Substitutions in a minibinder against an Acinetobacter RES domain-containing protein

The starting design is an 89-residue minibinder that lays three strands and a loop against a RES domain-containing protein from Acinetobacter. All structures and binding changes here are computed, not measured.

Target sequence: MTYCCSNCFNDSQIKKYISNKCHDEEVSRCSFCSSNGVQLIEASLLFEYFEVLVKALDQSDDGRELKDSLQYYFSVFNNQIYDKETLVKSIFKNNLEYLNYKYIFSYSQLYDQDWESFKEEVVKKNRFFPQTPIYKDIFSKGDGSKVFFELTETLLATYGNGDILYRARISEKLLQQDDMGKPPYEIASIGRANPIGITYLYLANNQETCIAEVRPSKGEKVCIGSFKPVKQIKFLDLTQPREKATFLLFNGEDLINSLNYIALLEKFANELSLPVIPSRSHLDYIPTQFICEFFKVICGYAGVIFNSSFGMGVNIVLFNDEDVICEDVKHYQVAKITHEKKLL

Starting binder sequence: MSDKKVRLLALDNGDSTYLKVVPIKDANGNIAKDSPTARIDKDTTEEDIEEILEEIEEFLEENLGDDPDFDLDETMEEVEEKLEEILNQ

Computed backbone of the complex, before any changes:
Amino acid sequence: MTYCCSNCFNDSQIKKYISNKCHDEEVSRCSFCSSNGVQLIEASLLFEYFEVLVKALDQSDDGRELKDSLQYYFSVFNNQIYDKETLVKSIFKNNLEYLNYKYIFSYSQLYDQDWESFKEEVVKKNRFFPQTPIYKDIFSKGDGSKVFFELTETLLATYGNGDILYRARISEKLLQQDDMGKPPYEIASIGRANPIGITYLYLANNQETCIAEVRPSKGEKVCIGSFKPVKQIKFLDLTQPREKATFLLFNGEDLINSLNYIALLEKFANELSLPVIPSRSHLDYIPTQFICEFFKVICGYAGVIFNSSFGMGVNIVLFNDEDVICEDVKHYQVAKITHEKKLL
Amino acid sequence: MSDKKVRLLALDNGDSTYLKVVPIKDANGNIAKDSPTARIDKDTTEEDIEEILEEIEEFLEENLGDDPDFDLDETMEEVEEKLEEILNQ
């Protein structure tokens, strides 16, 4: 019998199953991911979850081996697992016929062209009433909007009691709590998430990240506001969409669509996270501003979480600053700046 | 020991529970590709439950009804029992 643990997998449903099945078991060390102090499960008990995932794929000689297809399309395994081959064989030990095939997702390429067409349309053709397939299918309440909404629900992160979020501002003045909110609409800078005239509150999950995002010079003064949620707030977490989503909730055509929509979410997340050359920032922001407004108005999410380009933390865009309160402001002066470089 | 024809999975996502009905093989003995899935939340009504059960039963009859070893009535009792577990959580 071969044993694995919850840390071997990224999928939240698989993790929940393992935790529920093993809650009374003694802790040990996992041989697949090297986690200590974890409960172990017989790997073959997980087959039913992996069978659901394989059903989204087609058998093809042009495809990937089973272990590679599962990882490529669903990001289901922790990246620290060395021997995915043995783990997959153990999961499928009573259904080894699945290992006789290679697998491909036949529909994944359709959305690359559609995403680029949507961007071109909202940037330079039809911004307020788009006509592209992605808009009609997802954003204007088409047939795909239910699956897209349900997929994004699997990506929700909750911030509430005990959580602290941070905002930095460069200022010679000793700003106070009332100064740390979103700017007046007349003077607000255009951002990746907000168009001109509409203001959102940009936060980070730690102080180092929020300072890095404002890019202060040595000697500049920085105010850091500490913000606490006034209620439970649900954010769309786009930091690792494919790893953090669960595809197990979908079947048939909906499962196929969810794989296409996760690819769309990855493209959107990447564009939110990229640094922007200032001379081109206005046009580059239009598609991400459009989609953030969809998440705000149509999905009703409080905001979006995405990776920071400048730190190891995350950026958080909060659409309504009434959902948080600034409890404290600390004032700093930048003493040292360091840079990491790598050869191209 | 008897071989199951269908697996039942309960999957929790936030305030919703999903019941998946997973045929192991189709009536021709091939790997089954479709698995009816129902979403159950606090807003799910008795009428919604009846529709869910009807859709699952119709699917199973269409896809497994020709298998002489498949017992639809027994399988639907298992589905109803699992659904009751979900509703009583």

The binder's first strand runs past target Glu48, Tyr49 and Glu51 toward Gln13. Its second meets target Val52 and the target loop spanning Leu248 to Asn251. The following binder loop lies by target Lys55 and Tyr98, and the third strand faces target Glu150 and Glu153. Each mutant is made from the best design so far, called the parent.

What impact does L9R have on predicted binding strength, given that Leu9, on the binder's first strand, rests against target Glu48 and Tyr49? Predicted strength falls sharply, and the parent stays. The mutant cannot be placed reliably on the target. Although arginine might pair with Glu48, its long, charged side chain probably fits poorly where leucine covers the tyrosine.

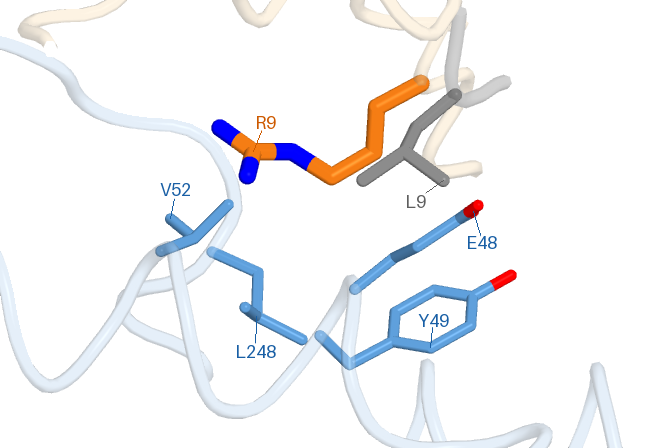
L9R is overlaid on the parent's pose near target Glu48, Tyr49, Val52 and Leu248, with the old side chain gray, the new one orange and target residues blue. These views use one predicted model apiece and draw its polar contacts as dashes; the text goes by what most predictions agree on, which may be fewer bonds.

Binder Leu11, on the same strand, nestles among target Gln13, Tyr49, Leu248 and Leu249. Is L11N predicted to be affinity-enhancing, affinity-reducing or neutral? It is strongly affinity-reducing in the prediction and is dropped. No dependable bound arrangement emerges. This largely hydrophobic patch likely needs a nonpolar partner, since burying an amide costs hydrogen bonds to water.

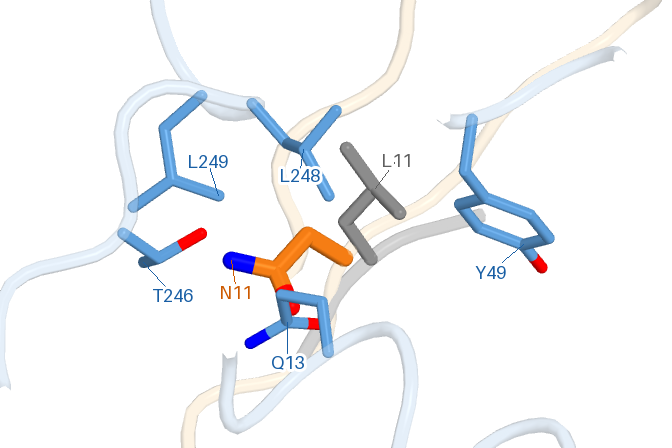
L11N is overlaid on the parent's pose beside target Gln13, Tyr49, Leu248 and Leu249.

On the binder's second strand, Lys20 touches target Val52 and Leu248 and hydrogen-bonds to the backbone of Leu248 and Phe250. Does K20Q enhance modelled binding? No, modelled binding is diminished, so lysine stays. Glutamine hydrogen-bonds to target Asn251 and the backbone of Leu248 and Leu249, but leaves Val52, and binder Lys33 loses its bond to target Leu57. Lysine's longer hydrocarbon stem and charged tip may bridge the helix and loop better.

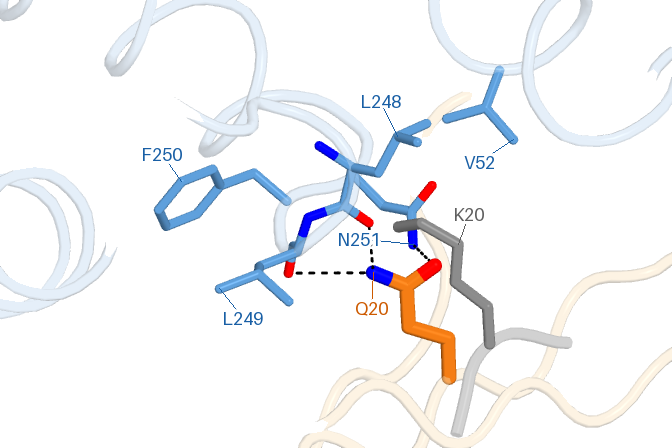
K20Q is shown with target Val52 and Leu248 through Asn251.

Binder Asn13, on the first strand, leans on target Leu249. Is N13K expected to bind more tightly than the parent? No, it is expected to bind less tightly and is set aside. Lysine keeps the Leu249 contact and forms a salt bridge with target Glu153, while binder Arg39 loses its own bridge to that glutamate. The new pairing seems merely to displace an existing one.

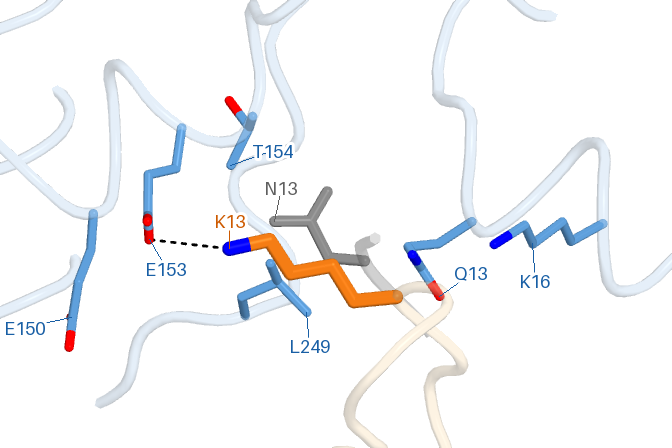
N13K is shown with target Glu150, Glu153 and Leu249.

How is computed binding affected by R39N, which replaces the binder's third-strand arginine that pairs with target Glu150 and Glu153? It is affected negatively, so arginine remains. Asparagine makes no lasting target contact. Elsewhere, binder Asp12 trades a backbone hydrogen bond for a salt bridge with target Lys16, and binder Asn13 leaves target Leu249. A short, neutral side chain presumably can neither reach nor complement the acidic patch.

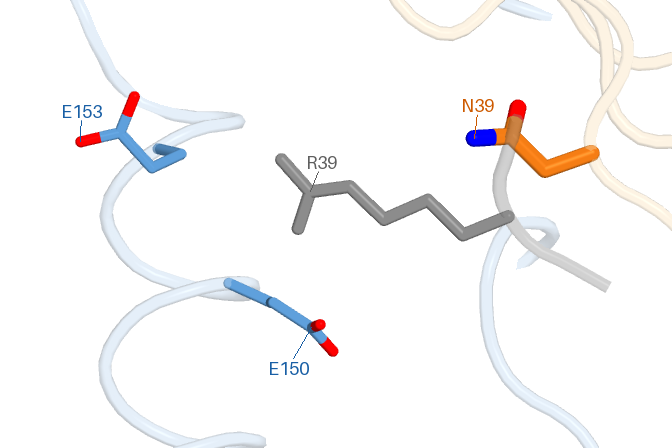
R39N is shown with target Glu150 and Glu153.

Binder Val22, on the second strand, only grazes target Glu51 and Lys55. Does V22Q make a weaker binder in the prediction? No, predicted binding is about the same, and the parent is retained. Glutamine brushes those residues and target Glu48 and Val52 without engaging them firmly, which may be why the exchange matters little.

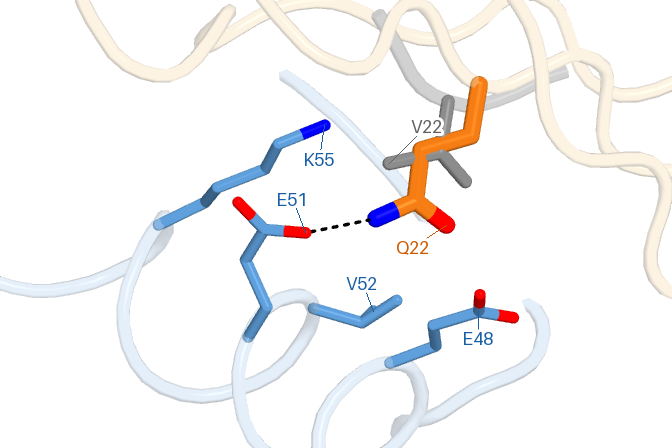
V22Q is shown with target Glu48, Glu51, Val52 and Lys55.

What does L11H do to modelled binding strength, replacing the binder leucine seated among target Gln13, Tyr49, Leu248 and Leu249? Modelled strength decreases greatly, and leucine stays. The mutant has no trustworthy placement. Histidine and asparagine differ in shape but are both more polar than leucine, suggesting that this site prefers an aliphatic side chain.

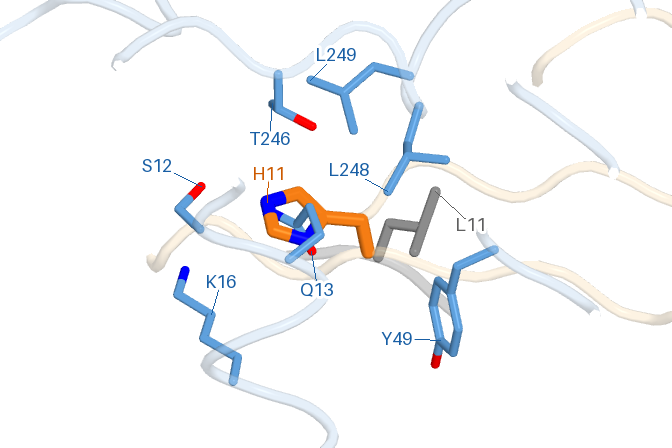
L11H is overlaid on the parent's pose near target Gln13, Tyr49, Leu248 and Leu249.

In the binder's loop, Ser35 makes a backbone hydrogen bond with target Asn251. Should S35F be classed as raising, lowering or preserving predicted affinity? It raises predicted affinity and becomes the parent. Phenylalanine lies against target Val52, Lys55 and Asn251, probably burying nonpolar surface that serine leaves open. Binder Val22 also settles against target Lys55, while binder Arg7 gains packing with target Glu51 and loses its salt bridge to Glu48.

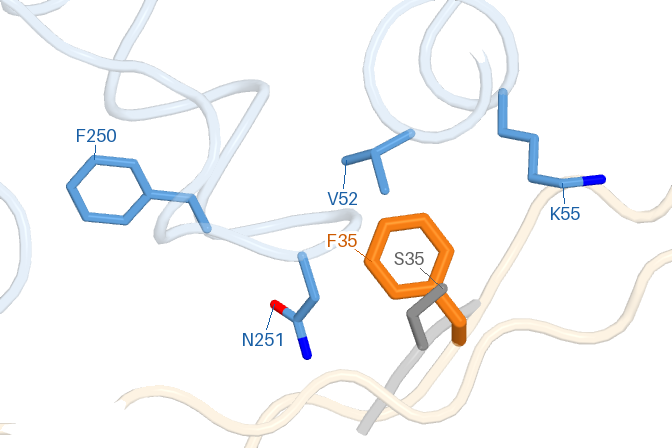
S35F is shown with target Val52, Lys55, Phe250 and Asn251.

In this parent, binder Lys20 contacts target Val52 and Leu249 and still bonds to the backbone of Leu248 and Phe250. Is computed binding enhanced by K20Y? No, computed binding is greatly diminished, and the mutant is discarded. Its position on the target is uncertain. A rigid, neutral ring likely cannot reproduce the way flexible lysine brings a positive charge to backbone carbonyls.

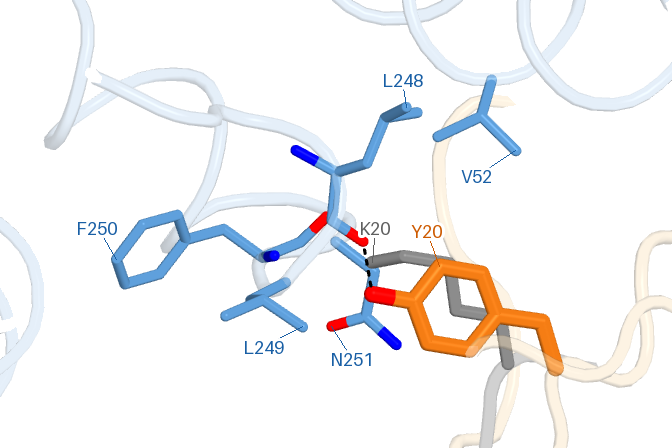
K20Y is shown with target Val52 and Leu248 through Asn251.

Binder Arg7, on the first strand, lies along target Phe47, Glu48 and Glu51 and forms a salt bridge with Glu51. Is R7I predicted to bind more tightly than the parent? No, the prediction is much looser binding, so arginine stays. Isoleucine touches only Glu48. Farther away, binder Lys25, Ile31 and Phe35 lose contact with target Glu97, Tyr98 and Lys55, respectively. Arginine's reach and charge probably both help at this acidic helix.

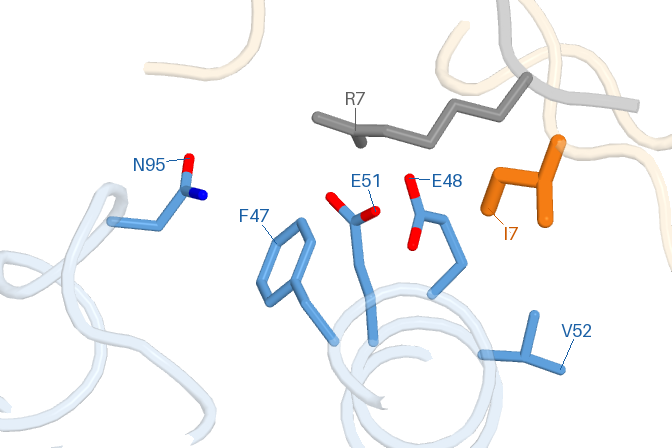
R7I is shown with target Phe47, Glu48, Glu51 and Val52.

How does K20A affect expected binding, given that the binder's lysine spans target Val52 and the loop around Leu249? The expected effect is strongly negative, and the parent stands. No convincing complex is obtained. Alanine cannot make side-chain hydrogen bonds. Glutamine, which keeps bonds to the loop backbone, costs less in its own parent, so those bonds plausibly help anchor the binder.

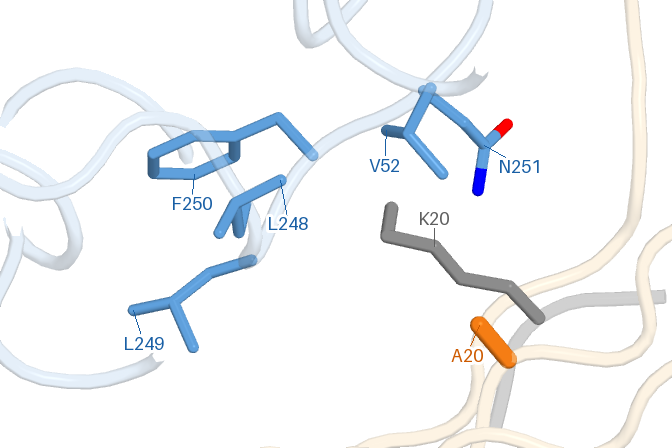
K20A is shown with target Val52 and Leu248 through Asn251.

Lys33, in the binder's loop, forms a salt bridge with target Asp58 in the current parent. Does K33W weaken predicted binding? No, the mutant is predicted to be a stronger binder and becomes the parent, with Phe35 retained. Tryptophan fits against target Lys55, Gln59, Tyr98, Tyr101 and Tyr103. Its broad ring likely gains more on this aromatic surface than the salt bridge supplies. Binder Thr37 also gains a hydrogen bond to target Asn251, although binder Arg39 now sits near the like-charged target Lys146.

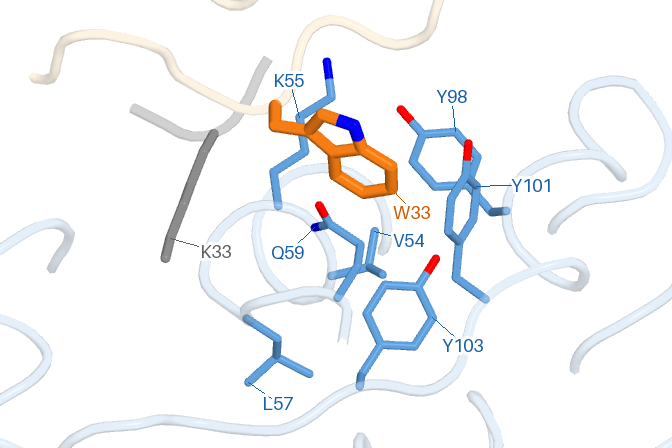
K33W is shown with target Lys55, Gln59, Tyr98, Tyr101 and Tyr103.

Binder Asp12, on the first strand, makes a backbone hydrogen bond with target Gln13. What is the impact of D12P on computed binding strength? Computed strength drops steeply, and aspartate is kept. The Gln13 bond survives, but binder Arg7, Leu9 and Lys20 lose packing against target Phe47, Tyr49 and Leu249, respectively. Regained salt bridges to target Glu48 and Glu153 do not compensate. Proline restricts the backbone and lacks an amide hydrogen, so it may distort the strand.

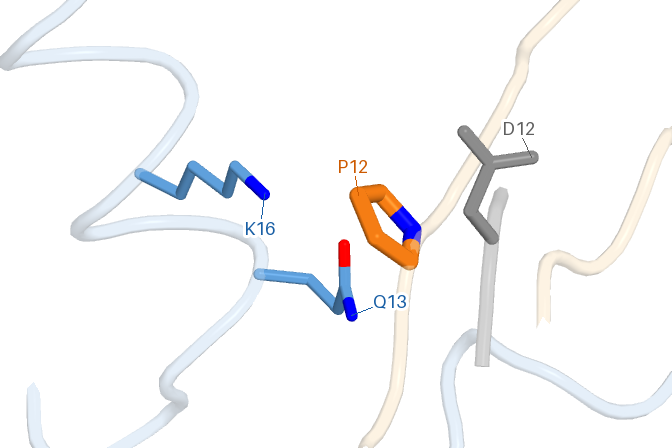
D12P is shown with target Gln13 and Lys16.

Gly14, in the binder loop just after that strand, has no persistent target contact. Is G14L modelled as affinity-enhancing, affinity-reducing or neutral? It is modelled as strongly affinity-reducing and is not kept. Leucine reaches target Glu153 and Leu156, and binder Trp33 gains contacts, but binder Val22 leaves target Glu51, and binder Lys25 and Ile31 leave target Glu97. These mixed changes do not readily explain so large a loss. Perhaps the turn needs glycine's backbone freedom.

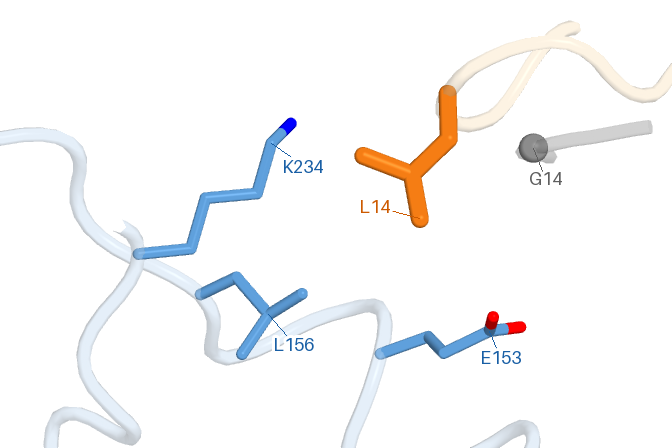
G14L is shown with target Glu153, Leu156 and Lys234.

The best design overall is K33W/S35F, which has a confidently modelled interface and is predicted to bind far better than the starting design.

Final binder sequence: MSDKKVRLLALDNGDSTYLKVVPIKDANGNIAWDFPTARIDKDTTEEDIEEILEEIEEFLEENLGDDPDFDLDETMEEVEEKLEEILNQ

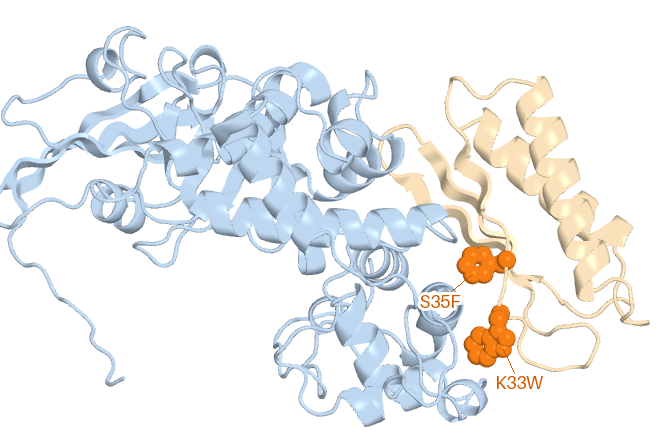
The final complex is shown with the target pale blue, the binder pale orange and the K33W/S35F side chains as orange spheres.

Against this target, the predictions favor a binder with nonpolar Leu9 and Leu11 over the patch formed by target Tyr49, Leu248 and Leu249. They favor long, positive side chains around it: binder Lys20 at the target's loop backbone, binder Arg7 at target Glu51, and binder Arg39 at target Glu150. The predicted gains come from aromatic rings in the binder's loop, with Phe35 over target Val52 and Lys55, and Trp33 against target Tyr98, Tyr101 and Tyr103. Binder position 22 tolerates glutamine, at least in the starting design. On the binder, the predictions disfavor polar replacements for the leucines, neutral replacements for Arg7, Lys20 or Arg39, a competing positive charge at position 13, proline at 12 and a bulky leucine in place of Gly14.